Nanobody design against Acetobacter BolA

Target, the stress response and cell division protein BolA from Acetobacter: MATVRNSASTHAPQGPRATRVRDVLTQTFTPLKMDIQDESHRHAHHVAMVRGPEAGASETHFRILLVSGAFDGVGRVARHRMVNEALKAEFDAGLHALALTLRTPEEDAKIS

Starting nanobody: DVQLVESGGGLVQPGGSLRLSCAASGFTLDDYSMGWFRQAPGKEREFIGAIWGDESDPYYADSEQGRFTISRDNSKNTLYLQMNSLRPEDTAVYYCAKAREAYLMSKSPDDYDYWGQGTLVTVSS

The target site combined a helical face running from Val77 to Asp92, a strand from Ala97 to Leu100, and nearby histidines including His46, His61 and His96. The nanobody's CDR2 loop lay against the helical face, while CDR3 paired with the strand through backbone hydrogen bonds. Numbering is sequential along each chain, with no antibody scheme, and all mutations are in the binder. Nothing was measured in a lab: the structures were predicted, and each effect was judged from the modelled interface. Each variant was compared with the working design, the best up to that point.

Carrying Ala102→Glu, the nanobody was predicted to bind more weakly than the starting design. Ala102, in CDR3, had no steady target contact, and the glutamate variant could not be placed on the target with confidence. The contacts therefore did not explain the loss, and the starting design was retained.

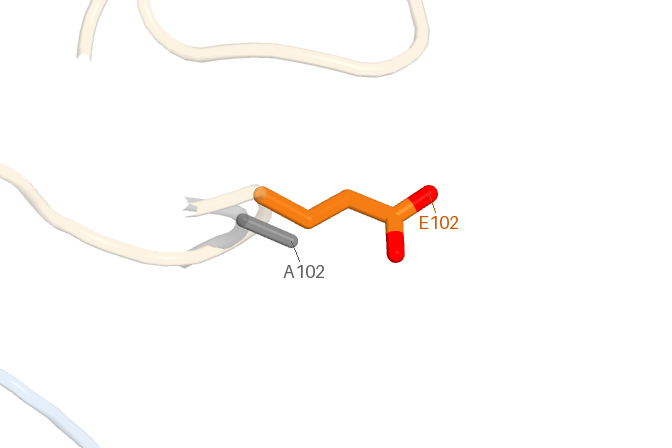
Ala102→Glu, with the old side chain gray and the new one orange; target residues, blue in other close-ups, are too distant to be drawn. The close-ups each come from a single predicted structure, whose polar contacts are dashed; the text goes by what most predictions agree on, which may be fewer bonds.

Ser106→Asn gave a binder expected to be far looser than the working design, and was dropped. In CDR3, Ser106 had hydrogen-bonded to the backbone of target His96 and rested against target Ala97. Asparagine yielded no reliable complex, possibly because a larger side chain fitted poorly so close to the target strand.

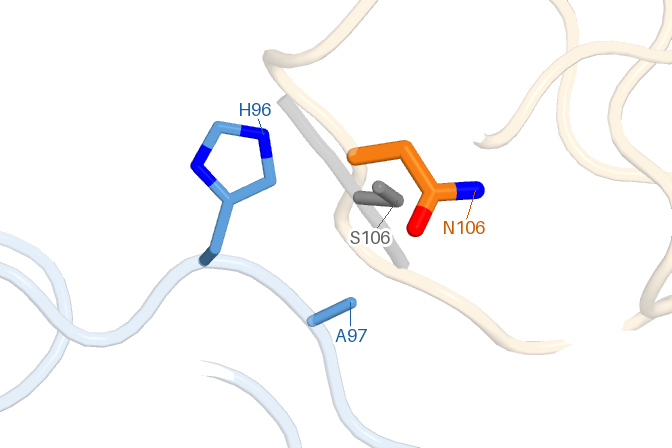
Ser106→Asn beside target His96 and Ala97.

Benchmarked against the working design, Asp31→Glu/Tyr103→Gly/Ser108→Asp ranked higher for predicted binding and replaced it. Ser108 had only grazed target His61 and His96, whereas Asp108 hydrogen-bonded to target His46 and His61, natural partners for a carboxylate. Both Asp108 and binder Pro109 packed against target His46. Gly103 gave up the tyrosine's contacts with target Arg76 and His80 but kept the backbone bond to target Leu100, which needs no side chain. Binder Ser106 lost its hydrogen bond, and CDR1 position 31 still had no steady contact. No single mutation could be credited.

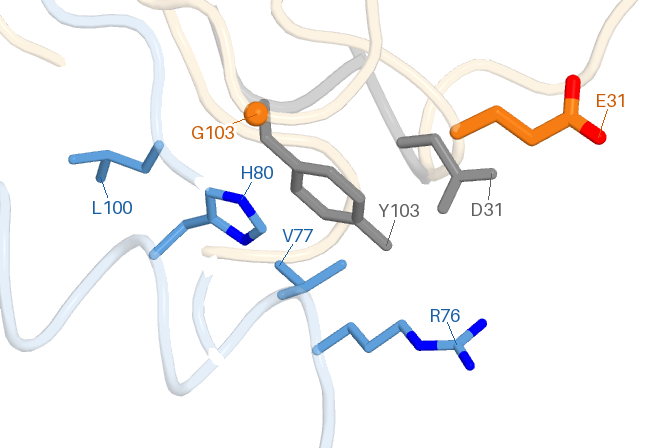
Tyr103→Gly and Asp31→Glu, with target Arg76, Val77, His80 and Leu100.

In our computational screen, Trp52→Thr/Asp54→Lys/Asp108→Glu was predicted to weaken binding greatly and was rejected. No dependable placement emerged. Threonine removed the CDR2 ring that had lain against target His80 and Asn84, lysine reversed a charge near target Val77, and glutamate lengthened the side chain bonded to target His46 and His61. Any of these might have contributed.

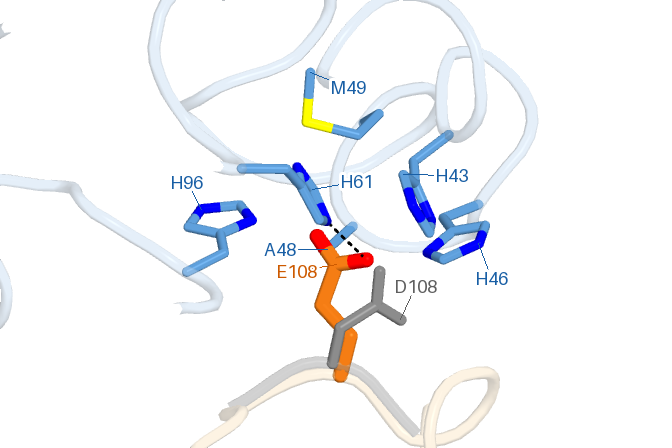
Asp108→Glu among target His43, His46, His61 and His96.

With Gly103→Phe/Asp108→Leu/Asp111→Thr, the nanobody was modelled as a much weaker binder, so the working design stood. Phe103 added packing against target Arg76, Val77 and His80. Leu108 lay against target His61 and His96, but its hydrocarbon side chain could not replace the aspartate's hydrogen bonds. Thr111 lost faint contacts with target His43, His61 and Ala97, and binder Pro109 left target His46. The added packing apparently did not make up for the losses around the histidines.

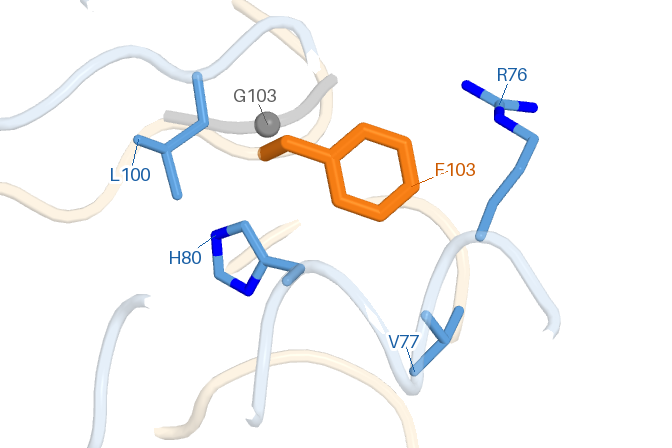
Gly103→Phe with target Arg76, Val77, His80 and Leu100.

Asp54→Ile/Met105→Leu/Ser106→Leu/Asp110→Leu came out far looser in the prediction and was discarded. Previously, Asp54 had brushed target Val77, Met105 had packed against target Phe91, Ser106 against target Ala97, and Asp110 had hydrogen-bonded to target His46. No trustworthy complex remained to inspect, but making three polar positions bulky and hydrophobic may have disturbed the fit.

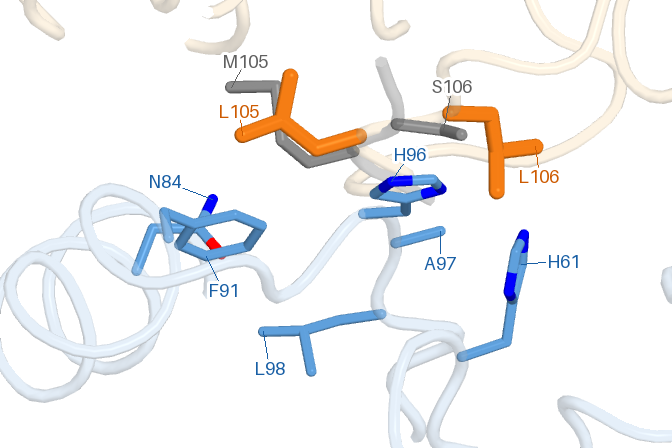
Met105→Leu and Ser106→Leu near target Phe91, His96, Ala97 and Leu98.

Set against the working design, Asp57→Glu ranked about equally for predicted binding and was not adopted. Asp57, in CDR2, had sat near the like charge of target Glu85. Glu57 made no steady contact, and binder Pro109 lost its packing on target His46. The longer acid may have eased the repulsion without offering any attraction.

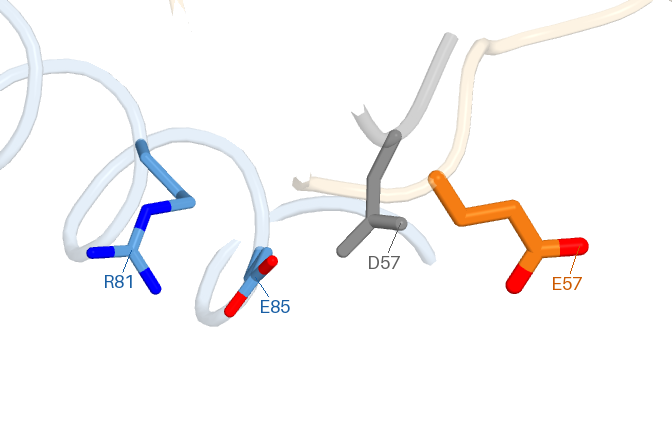
Asp57→Glu near target Arg81 and Glu85.

The screen predicted that Trp52→Asn would weaken binding, and tryptophan stayed. Its broad ring had packed against target His80 and Asn84, while the small, polar asparagine only skimmed those residues and target Val77. As a lone mutation, this suggested that the helical face favored a large packing surface at binder position 52.

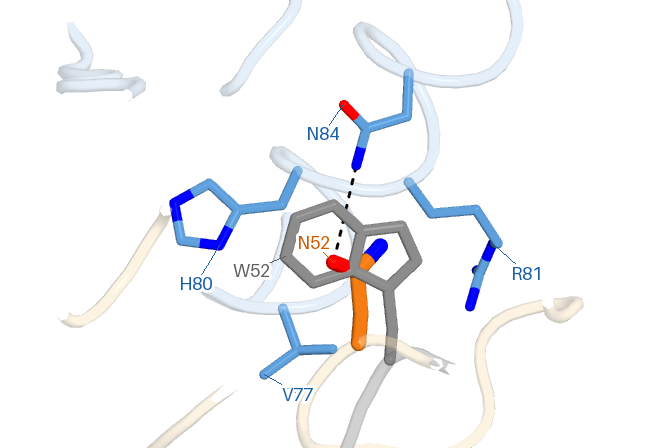
Trp52→Asn with target Val77, His80, Arg81 and Asn84.

Carrying Ser56→Gly/Asp57→Arg/Ala102→Glu/Met105→Phe, the nanobody was predicted to bind more strongly and became the working design. Arg57 turned the like-charge pairing with target Glu85 into a salt bridge, and Glu102 formed another with target Arg76. Phe105 kept the methionine's contacts with target Phe91 and Leu98 and also reached target Asn84. Gly56, like the serine, only grazed target Arg81. Binder Asp54 gained packing on target Val77, while Asp108 lost its bond to target His46. Better charge matching plausibly helped, though Ala102→Glu alone had been unfavorable in the starting design, so it either depended on context or was outweighed here.

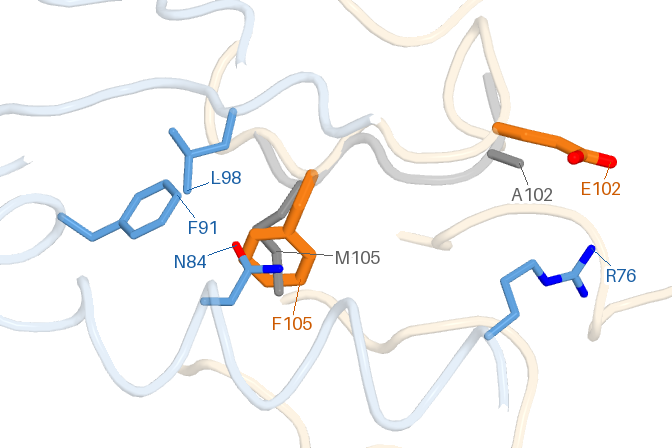
Met105→Phe and Ala102→Glu with target Arg76, Asn84, Phe91 and Leu98.

For Glu31→Tyr/Arg57→Glu/Pro58→Tyr/Asp108→Asn, the computed outcome was a far looser binder, which was set aside. Glu57 forfeited the salt bridge to target Glu85. The neutral Asn108 lost the bond to target His61 and the packing on target His46. Tyr31 reached target Arg76, but position 58 still had no steady partner. The lost polar contacts seemed the likeliest cause.

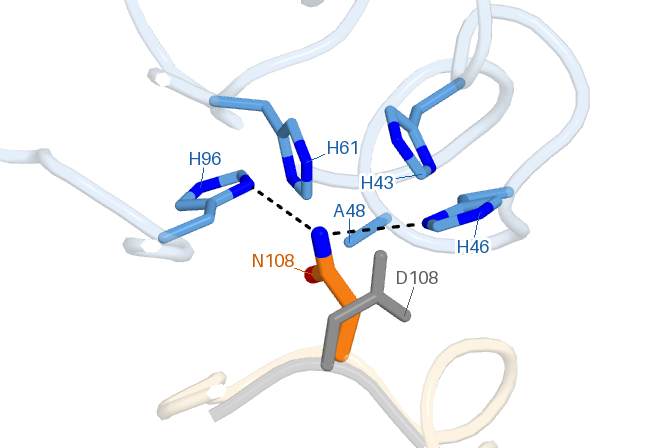
Asp108→Asn among target His46, Ala48, His61 and His96.

Compared with the working design, Trp52→Phe/Asp54→Glu/Gly103→Tyr/Lys107→Met ranked lower for predicted binding and was not kept. The smaller Phe52 held target His80 and Asn84 but lost Arg81, and Glu54 lost target Val77. Met107 packed against target Phe91 but lacked the amine that lets lysine donate a hydrogen bond to that residue's backbone. Tyr103 regained target Arg76 and His80, evidently without offsetting these changes.

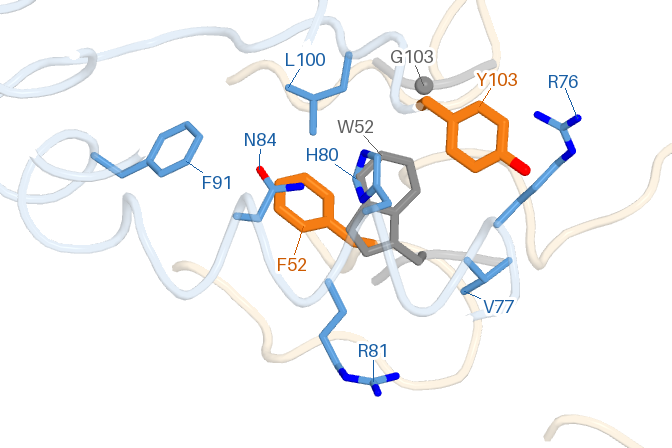
Gly103→Tyr and Trp52→Phe with target Arg76, His80, Arg81 and Asn84.

In the screen, Pro58→Ala was predicted to strengthen binding greatly, and this variant became the working design. Neither residue made steady contact with the target. However, binder Trp52 gained a backbone hydrogen bond to target Asn84 and packing against target Lys88 and Phe91, while Lys107 stopped packing on target His96. Proline restricts the backbone, so its removal may have let CDR2 settle better along the helix.

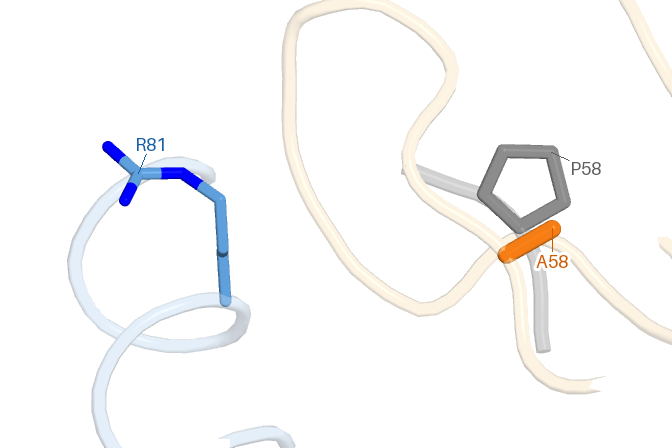
Pro58→Ala with target Arg81.

With Trp52→Lys/Gly103→Trp/Phe105→Tyr/Asp110→Tyr, the nanobody was expected to be a much weaker binder and was rejected. Lys52 kept only a glancing contact with target Asn84, and binder Asp54 lost a salt bridge to target Arg81. Trp103 packed against target Arg76, Val77 and His80, Tyr105 remained on target Phe91, and Tyr110 leaned on target His46. Extra aromatic bulk in CDR3 seemed a poor substitute for the CDR2 contacts.

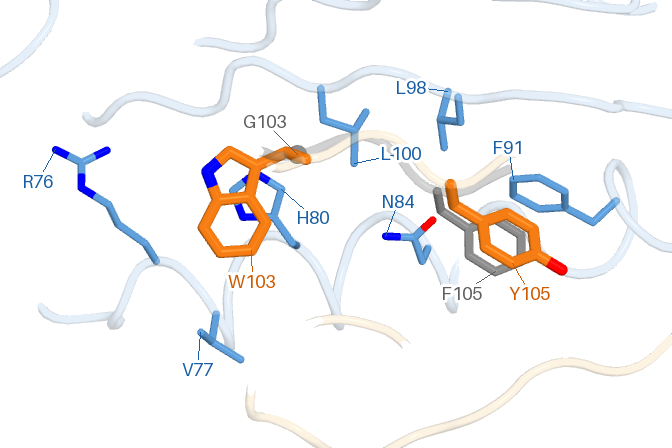
Gly103→Trp and Phe105→Tyr with target Arg76, Val77, His80 and Phe91.

Arg57→Tyr/Leu104→Ile/Ser106→Thr was modelled as far looser than the working design and was dropped. Tyr57 packed along the helix but could not form the salt bridge with target Glu85, and binder Trp52 shifted from target Asn84 and Glu85 toward Arg76 and His80. Ile104 and Thr106 kept the contacts with target Ala99 and Ala97, respectively. This pointed to CDR2, although a cost from branching close to the CDR3 backbone could not be excluded.

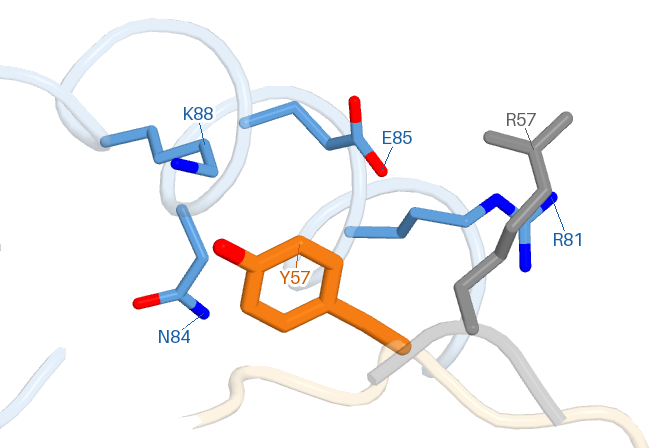
Arg57→Tyr beside target Arg81, Asn84, Glu85 and Lys88.

Benchmarked against the working design, Asp30→Ser/Ser33→Asn/Trp52→Phe/Asp108→Ser ranked far lower for predicted binding and was discarded. The CDR1 positions, 30 and 33, still made little or no contact. Phe52 packed only on target Asn84, giving up Glu85, Lys88 and Phe91, and Ser108 lost the hydrogen bond to target His61. These smaller side chains probably cost more than a new salt bridge from binder Glu55 to target Arg81 returned.

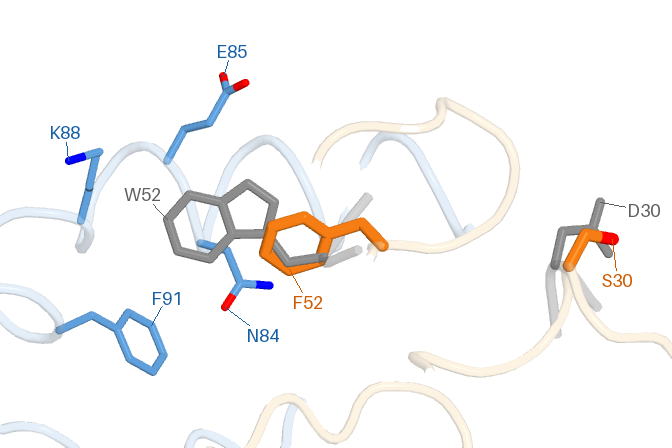
Trp52→Phe and Asp30→Ser, with target Asn84, Glu85, Lys88 and Phe91.

Our screen predicted that Tyr59→Asp/Gly103→Tyr/Asp110→Glu would weaken binding sharply, leaving the working design unchanged. Tyr59 had packed against target Lys88 and Phe91 and hydrogen-bonded to target Phe91 and Asp92. The short, acidic Asp59 kept none of this, and binder Trp52 lost part of its hold on the helix. New hydrogen bonds from Tyr103 to target Arg76 and from Glu110 to the backbone of target His46 apparently could not compensate.

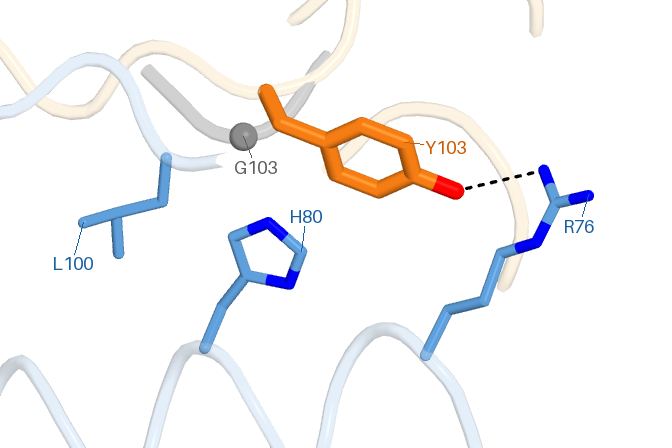
Gly103→Tyr with target Arg76, His80 and Leu100.

The best design overall carried Asp31→Glu/Ser56→Gly/Asp57→Arg/Pro58→Ala/Ala102→Glu/Tyr103→Gly/Met105→Phe/Ser108→Asp. It was predicted to bind far better than the start, with a confidently modelled interface.

Final nanobody: DVQLVESGGGLVQPGGSLRLSCAASGFTLDEYSMGWFRQAPGKEREFIGAIWGDEGRAYYADSEQGRFTISRDNSKNTLYLQMNSLRPEDTAVYYCAKAREEGLFSKDPDDYDYWGQGTLVTVSS

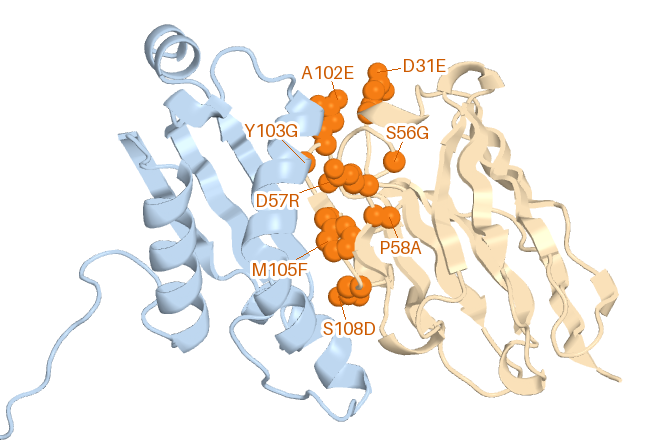
The final complex, with the target pale blue, the binder pale orange and side chains that differ from the start as orange spheres.

On the helical face, the predictions favored large aromatics and complementary charges in CDR2: Trp52 across target Asn84, Glu85, Lys88 and Phe91, Tyr59 on target Lys88, Phe91 and Asp92, Asp54 opposite target Arg81, and Arg57 opposite target Glu85. Alanine was strongly preferred to proline at binder position 58. Along the strand, they favored CDR3 backbone pairing, with glycine at 103, a hydrophobic residue such as Phe105 against target Phe91, a small serine at 106, Lys107 bonding to the target backbone, and Asp108 bonding to target His61.

Single mutations supported the choices at binder positions 52, 58 and 106, while the rest were inferred from combined variants and contacts. The predictions argued against shrinking Trp52 or Tyr59, enlarging Ser106, replacing Asp108 or removing the positive charge at 57. Every variant that returned an aromatic to position 103 gained contacts there yet had weaker predicted binding, always alongside other mutations, so extra packing did not appear worth the loss of established anchors.